User: The target is a DUF2188 domain-containing protein from Mycoplasmatota.

Target sequence: MAEKEKVLEVKDKEAKELAAVWHVSQHPDGWKVIRQGGVKAIKTFDTQKEAIEYAKQLAKNNEGRYLIHSQKGKIRAGQSFKDK

Starting nanobody: EVQLVESGGGVVQPGGSLRLSCAASGFTISTYNMYWYRQAAGIERELIASIYSDGWIIYVDSVKGRFTISRDNSENTMYLQMNSLRAEDTGLYYCAKNLKPDDYGIYYLEPEYLVWGQGTLVTVSS

Modelled complex:
């Protein structure tokens, strides 16, 4: 009981630390940025470059990560700002 | 000179396991983002797993829960443990490394931005 609860707590903490990931993907109005696990886009942009810059700032400020998806939904690029 | 050499491929029955290795030379794998791709006949290469220099691991949905990417920095080698293999896992498996990021620090996954190994063949058939 206690050992099982401790294991679950460790997994939750690790998942939350790794959940600081933002995704740049296509949107009908251009490009969107959405946090992994989120339901709605945080913000939309006319160009991919603007969306990338926004996601990069979020990841950098939070020592997180971001991924860029192609129009076909495949991961085409990424960057991590987590400590070495 | 940078080299990546895959090994560990072979013929295995459905439900079986294989462990692929990617031995790296000319660079330190822990300082780069590293990737596994596979290519089935008639299909373009597809990314299946990534391990970033900081330890961030990403799997595509088709292999989650069955494949495990890892690395051994003392051996300068990346691994792919493949369990519960299926016929659709048959293909040529490549490891890959980014050359360097663009001017904005972004690591692109298009083939021209990657250094590739020669591949190791995995065949899943009864």
């Amino acid at each position: 009981m206690a050992e099982k609860e401790k294991v679950l707590e460790v997994k939750d903490k690790e998942a939350k630390e790794l959940a600081a990931v933002w995704h740049v993907s296509q949107h009908p109005d251009g490009w969107k940025v959405i946090r992994q696990g989120g339901v709605k886009a945080i913000k939309t942009f006319d160009t991919q470059k603007e969306a990338i810059e926004y996601a990069k700032q979020l990841a950098k400020n939070n020592e997180g990560r971001y991924l860029i998806h192609s129009q076909k939904g495949k991961i085409r690029a990424g960057q991590s700002f987590k400590d070495k | 000179e940078v080299q990546l050499v895959e090994s560990g491929g072979g013929v295995v029955q459905p439900g079986g396991s294989l462990r692929l290795s990617c031995a790296a030379s000319g660079f330190t794998i822990s300082t780069y983002n590293m990737y596994w791709y596979r290519q089935a006949a008639g299909i373009e290469r597809e990314l299946i797993a990534s391990i970033y220099s900081d330890g961030w691991i990403i799997y595509v949905d088709s292999v989650k829960g069955r494949f495990t990417i890892s690395r051994d920095n003392s051996e300068n080698t990346m691994y792919l443990q493949m369990n519960s293999l299926r016929a659709e896992d048959t293909g040529l498996y490549y490891c890959a490394k980014n050359l360097k990021p663009d001017d904005y620090g972004i690591y692109y996954l298009e083939p021209e931005y990657l250094v590739w190994g020669q591949g190791t063949l995995v065949t899943v058939s009864s």

All structures and binding outcomes here are computed predictions, not measurements. Numbering each chain sequentially, what do the binder substitutions D54T and I106Y do together?

Model: The pair comes out behind in the prediction. In the starting design, D54 in CDR2 forms a salt bridge with target R65 and a hydrogen bond to target S80, while I106 in CDR3 only grazes the target. Threonine removes the charge and tyrosine adds bulk, but the variant has no reliable pose and either could be responsible. The start remains the incumbent.

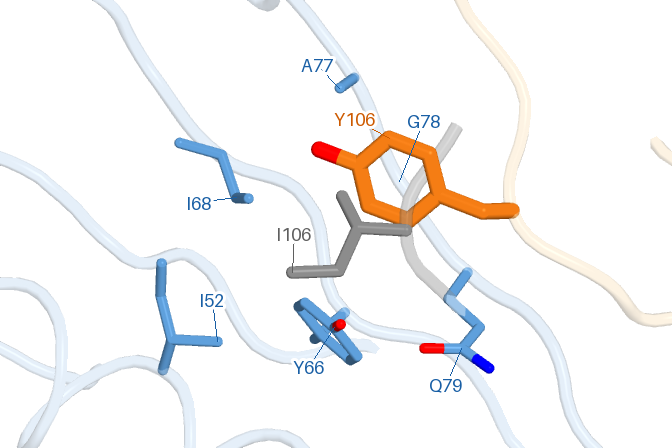
I106Y near target Y66, I68 and Q79, with the old side chain gray, the new one orange and target residues blue. Each close-up shows one of several predicted models, with close polar atoms joined by dashes; the description keeps to bonds found in a majority of the models.

User: What about Y104G?

Model: It is predicted to bind more tightly and becomes the incumbent. The backbone hydrogen bond from this CDR3 position moves from target K56 to Q79. Binder I106 now rests on target Q79, and binder Y107 on target G78 and Q79. Binder D54 and G105 lose their hydrogen bonds, and L109 loses its packing on target I75. Glycine's flexibility may let the loop settle against the target strand.

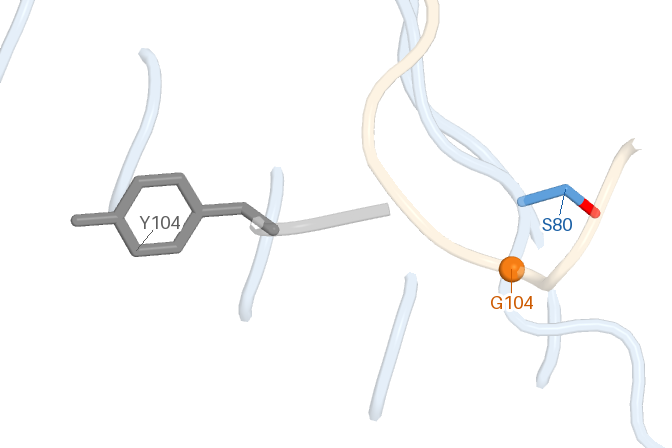
Y104G near target S80, with the old binder laid onto the new pose.

User: And I106L?

Model: The prediction is essentially unchanged, so I106 stays. Leucine lies against target G78 where isoleucine meets Q79, suggesting that a similar aliphatic side chain serves equally well.

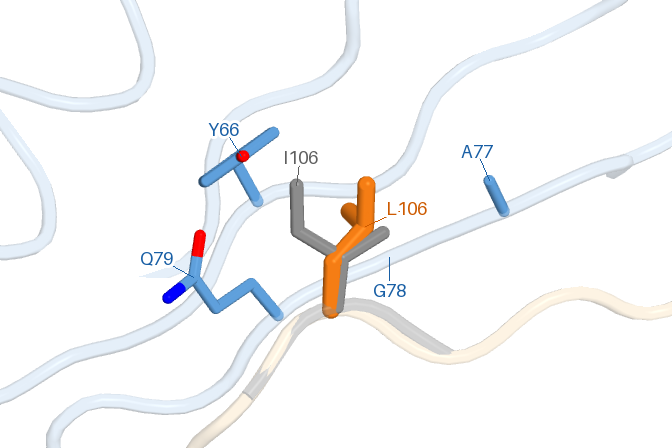
I106L beside target Y66, G78 and Q79.

User: How do Y107F and L109A fare together?

Model: They come out far behind in the prediction, without a dependable pose. In the incumbent, these CDR3 residues pair backbone to backbone with the target strand, Y107 with G78 and L109 with R76, and also pack against it. Alanine may leave that pairing poorly supported, though this step does not separate the substitutions.

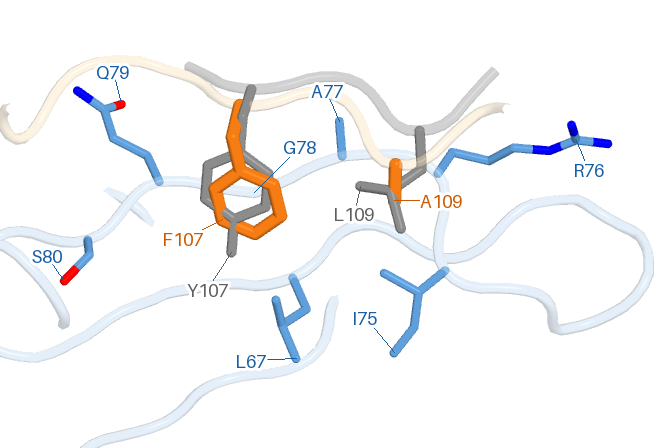
Y107F and L109A along target I75 to S80.

User: What happens with I106S plus Y107N?

Model: The predicted effect is strongly negative, and the binder's placement becomes uncertain. Small polar residues replace both side chains that cover target Q79, plausibly sacrificing buried surface. Their individual shares are unknown.

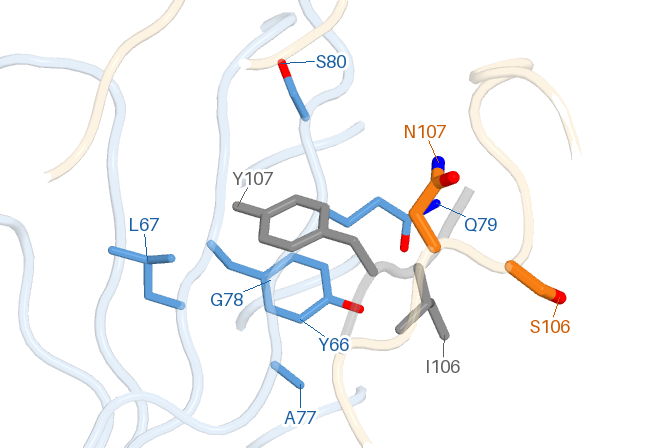
I106S and Y107N near target L67, G78 and Q79.

User: What does I106W do?

Model: It is predicted to bind much more weakly. Isoleucine fits against target Q79, whereas tryptophan yields no trustworthy complex. Its broad, rigid ring may be hard to accommodate there.

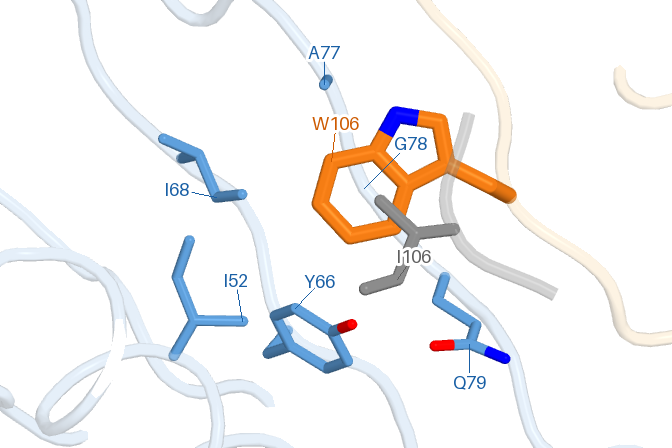
I106W near target Y66, I68 and Q79.

User: And Y108A?

Model: This falls far behind in the prediction. Binder Y108 leans on target A77, between the two strand residues that pair with CDR3. With alanine no convincing pose emerges, suggesting that the ring helps hold this segment in place.

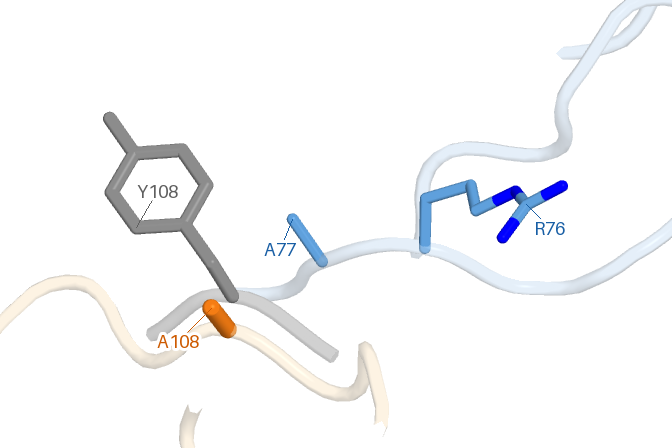
Y108A beside target R76 and A77.

User: How about I106H?

Model: Predicted binding is much weaker. The incumbent's contact with target Q79 gives way to an uncertain pose. Taken with leucine and tryptophan, histidine suggests that this position prefers aliphatic side chains to rings.

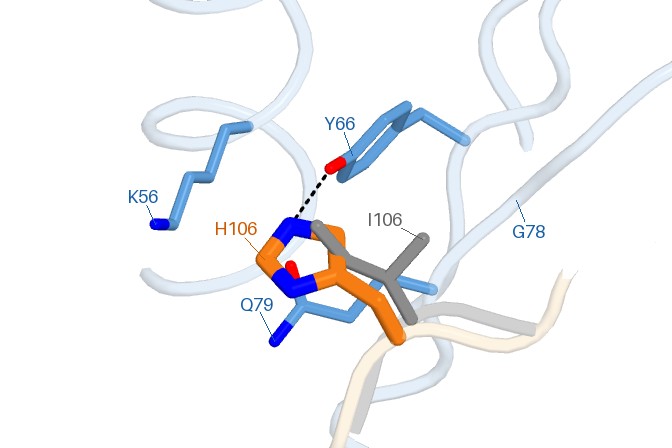
I106H near target K56, Y66 and Q79.

User: What is the effect of D54A?

Model: The predicted effect is negative. Alanine gives up the salt bridge with target R65 and touches target K82 instead. Binder D102 gains a hydrogen bond to target S80, and binder Y107 reaches target L67, but these apparently do not make up for the lost charge pair.

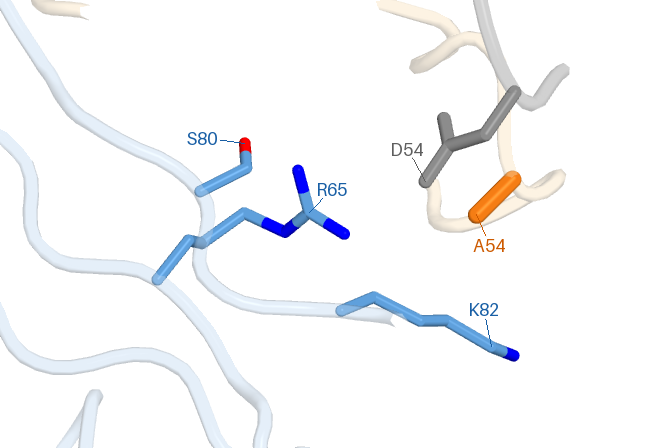
D54A with target R65, S80 and K82.

User: And L109V?

Model: It comes out about level in the prediction, and L109 stays. Valine keeps the backbone bond and packing with target R76 and adds target I75, while binder E110 also settles against R76. A smaller branched hydrophobe seems sufficient.

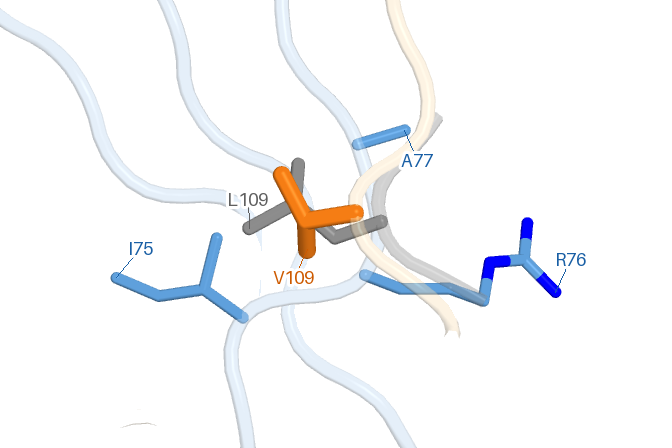
L109V against target I75, R76 and A77.

User: What does G105N do?

Model: It comes out ahead in the prediction and joins Y104G in the incumbent. Glycine and asparagine both merely brush target G78 and Q79, so the contacts do not explain the gain.

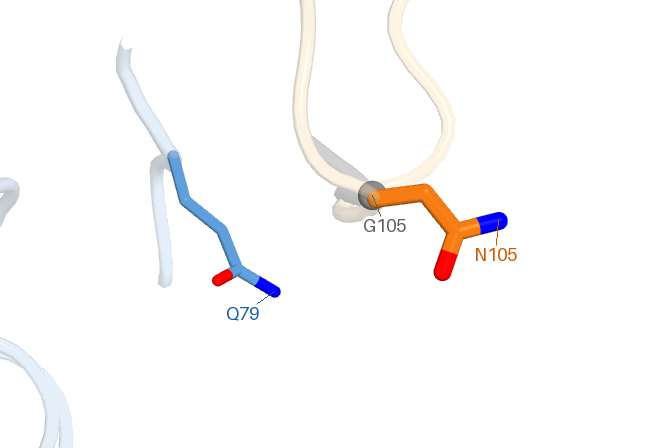
G105N beside target Q79.

User: How does G104A compare?

Model: It is predicted to bind more weakly, so G104 stays. Both residues make the backbone hydrogen bond to target Q79. The difference may lie in loop shape, since glycine allows backbone angles that other residues disfavor.

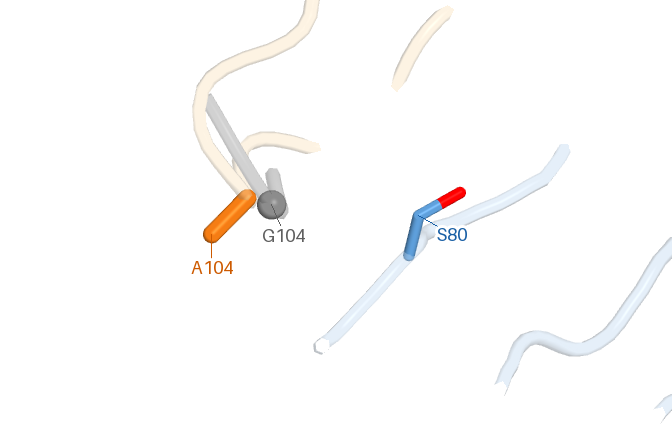
G104A near target S80, with the old binder laid onto the new pose.

User: What about Y107F with L109G?

Model: The prediction puts this pair far behind, with no reliable binding mode. Binder Y107 covers target G78 and Q79 in the incumbent, and L109 spans target I75, R76 and A77. Phenylalanine keeps the ring, whereas glycine removes a whole side chain and loosens the backbone. That makes L109G the likelier cause, although it is not isolated.

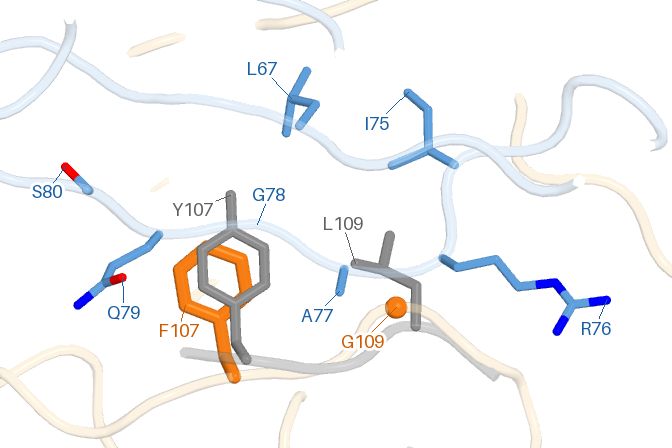
Y107F and L109G along target I75 to S80, with the variant laid onto the earlier design's pose.

User: And W56G with Y107F?

Model: The predicted effect is positive, and both enter the incumbent. In CDR2, W56 lies against target V21 and R65, while glycine scarcely reaches R65. Binder F107 keeps tyrosine's contacts and adds the hydrophobic target L67, and binder I58 gains contact with target Q36. This step alone cannot divide the credit, but it points toward the shortening of L109 as the problem in the earlier Y107F pairs.

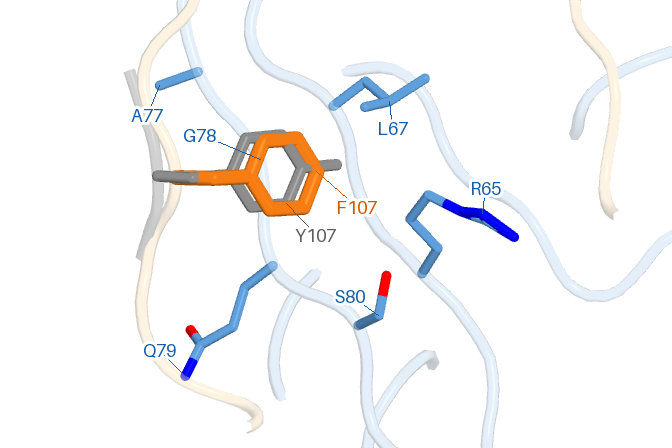
Y107F among target L67, G78 and Q79.

User: What does G56W do from here?

Model: It comes out behind in the prediction, so G56 stays. Tryptophan contacts target A19, V21 and R65, where glycine hardly engages. Because F107 is unchanged, this step isolates a preference for glycine despite its smaller contact surface. Perhaps the bulky ring hinders the seating of CDR2.

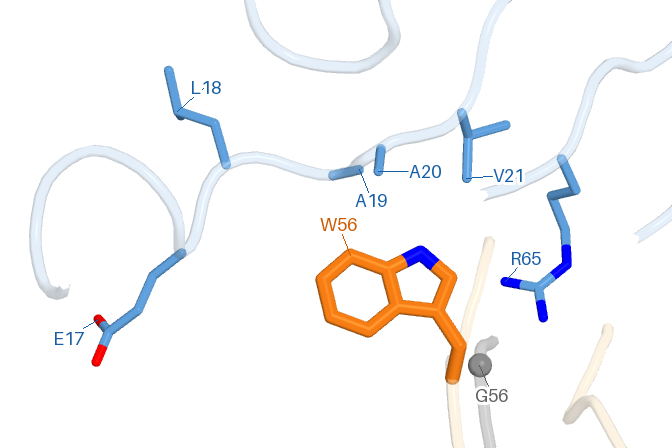
G56W near target A19, V21 and R65.

User: How about L109K?

Model: Much weaker binding is predicted, with no well-defined pose. Leucine covers target I75, R76 and A77. Lysine would bring a positive charge beside both the nonpolar I75 and the positive R76, probably suiting neither.

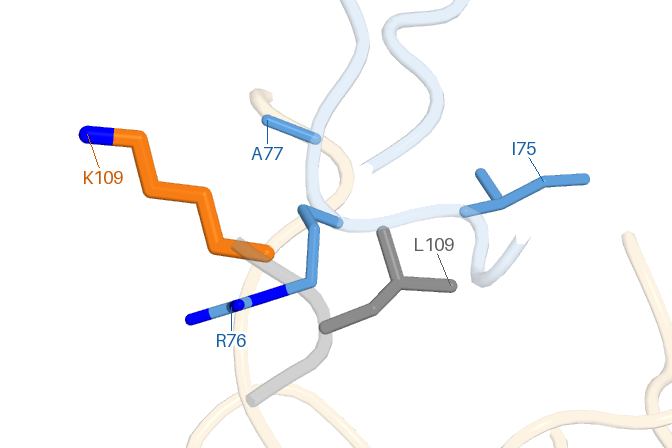
L109K beside target I75, R76 and A77.

User: And S53E?

Model: Its predicted effect is negative. Binder S53, in CDR2, only skims target K84, and glutamate finds no lasting partner despite that nearby positive charge. The contacts leave the loss unexplained.

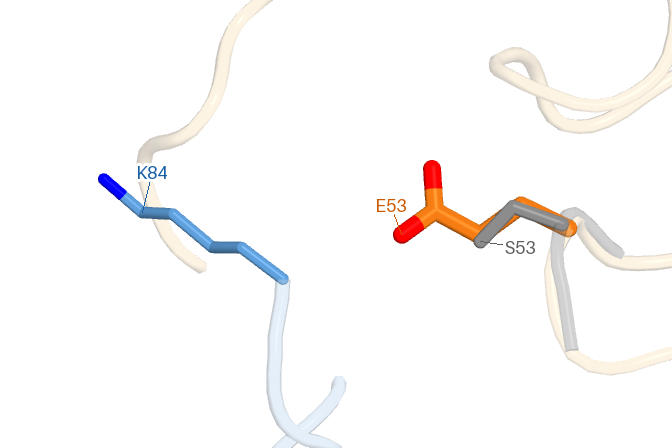
S53E near target K84.

User: What happens with I58Y?

Model: It is predicted to bind more tightly and is carried forward. At this CDR2 position isoleucine meets target Q36, while tyrosine also reaches target H23 and I75. The backbone of binder I57 gains a hydrogen bond to Q36 too. The longer aromatic side chain appears to bridge a patch that isoleucine cannot span.

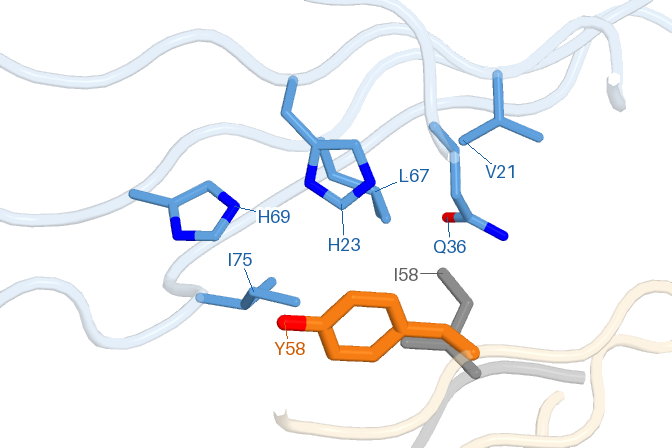
I58Y among target H23, Q36 and I75.

User: And G104D with L109I?

Model: The pair lands behind in the prediction, leaving the incumbent unchanged. Binder D104 keeps the backbone bond to target Q79 and adds a hydrogen bond to the backbone of target K82. Binder I109 reproduces leucine's contacts with target I75 and R76. Losing glycine is a plausible cause, given G104A, but neither substitution is isolated.

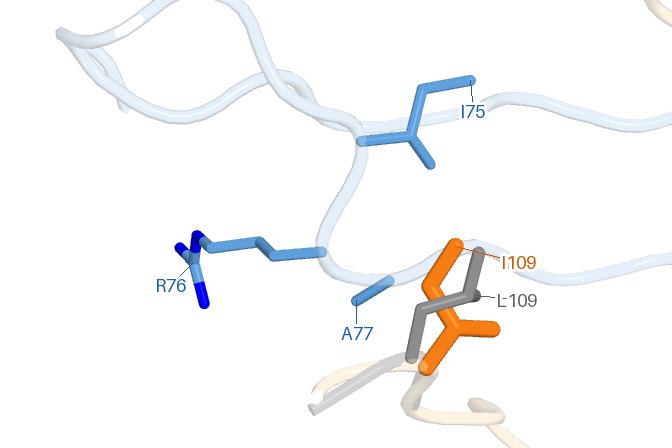
L109I against target I75, R76 and A77.

User: Which design is best overall?

Model: The incumbent carrying W56G, I58Y, Y104G, G105N and Y107F comes out far ahead of the start in the prediction, with a confidently modelled interface.

Its sequence: EVQLVESGGGVVQPGGSLRLSCAASGFTISTYNMYWYRQAAGIERELIASIYSDGGIYYVDSVKGRFTISRDNSENTMYLQMNSLRAEDTGLYYCAKNLKPDDGNIFYLEPEYLVWGQGTLVTVSS

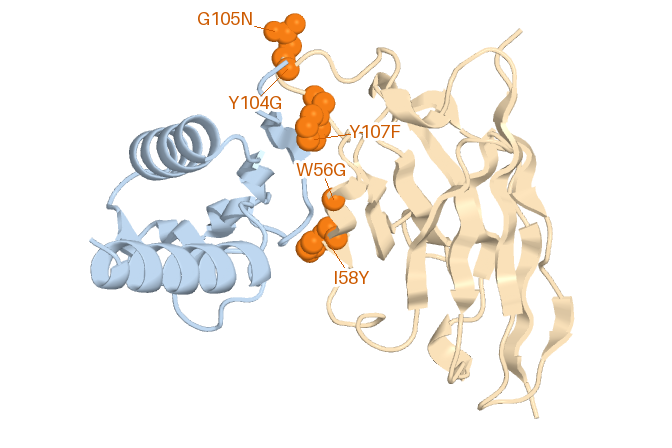
The final complex, with the target pale blue, the binder pale orange and side chains that differ from the start as orange spheres.

User: What does this target want from a binder?

Model: The predictions favor a CDR3 that runs along the target strand from R76 to Q79, held by backbone hydrogen bonds from binder positions 104, 107 and 109. They prefer glycine at 104, asparagine over glycine at 105, isoleucine or leucine at 106, aromatic rings at 107 and 108, and a branched hydrophobe such as leucine or valine at 109.

In CDR2 they favor aspartate at 54 opposite target R65, glycine over tryptophan at 56, and tyrosine at 58 across target H23, Q36 and I75. Some unvaried binder residues also take part in the modelled interface: framework L47 against target I75, Y52 against target R65 and L67, and D102 and E110 in salt bridges with target K82 and R76, respectively.

The predictions argue against rings at binder position 106, alanine at 108, lysine and probably very small residues at 109, glutamate at 53, and giving up either the charge at 54 or the glycine at 104.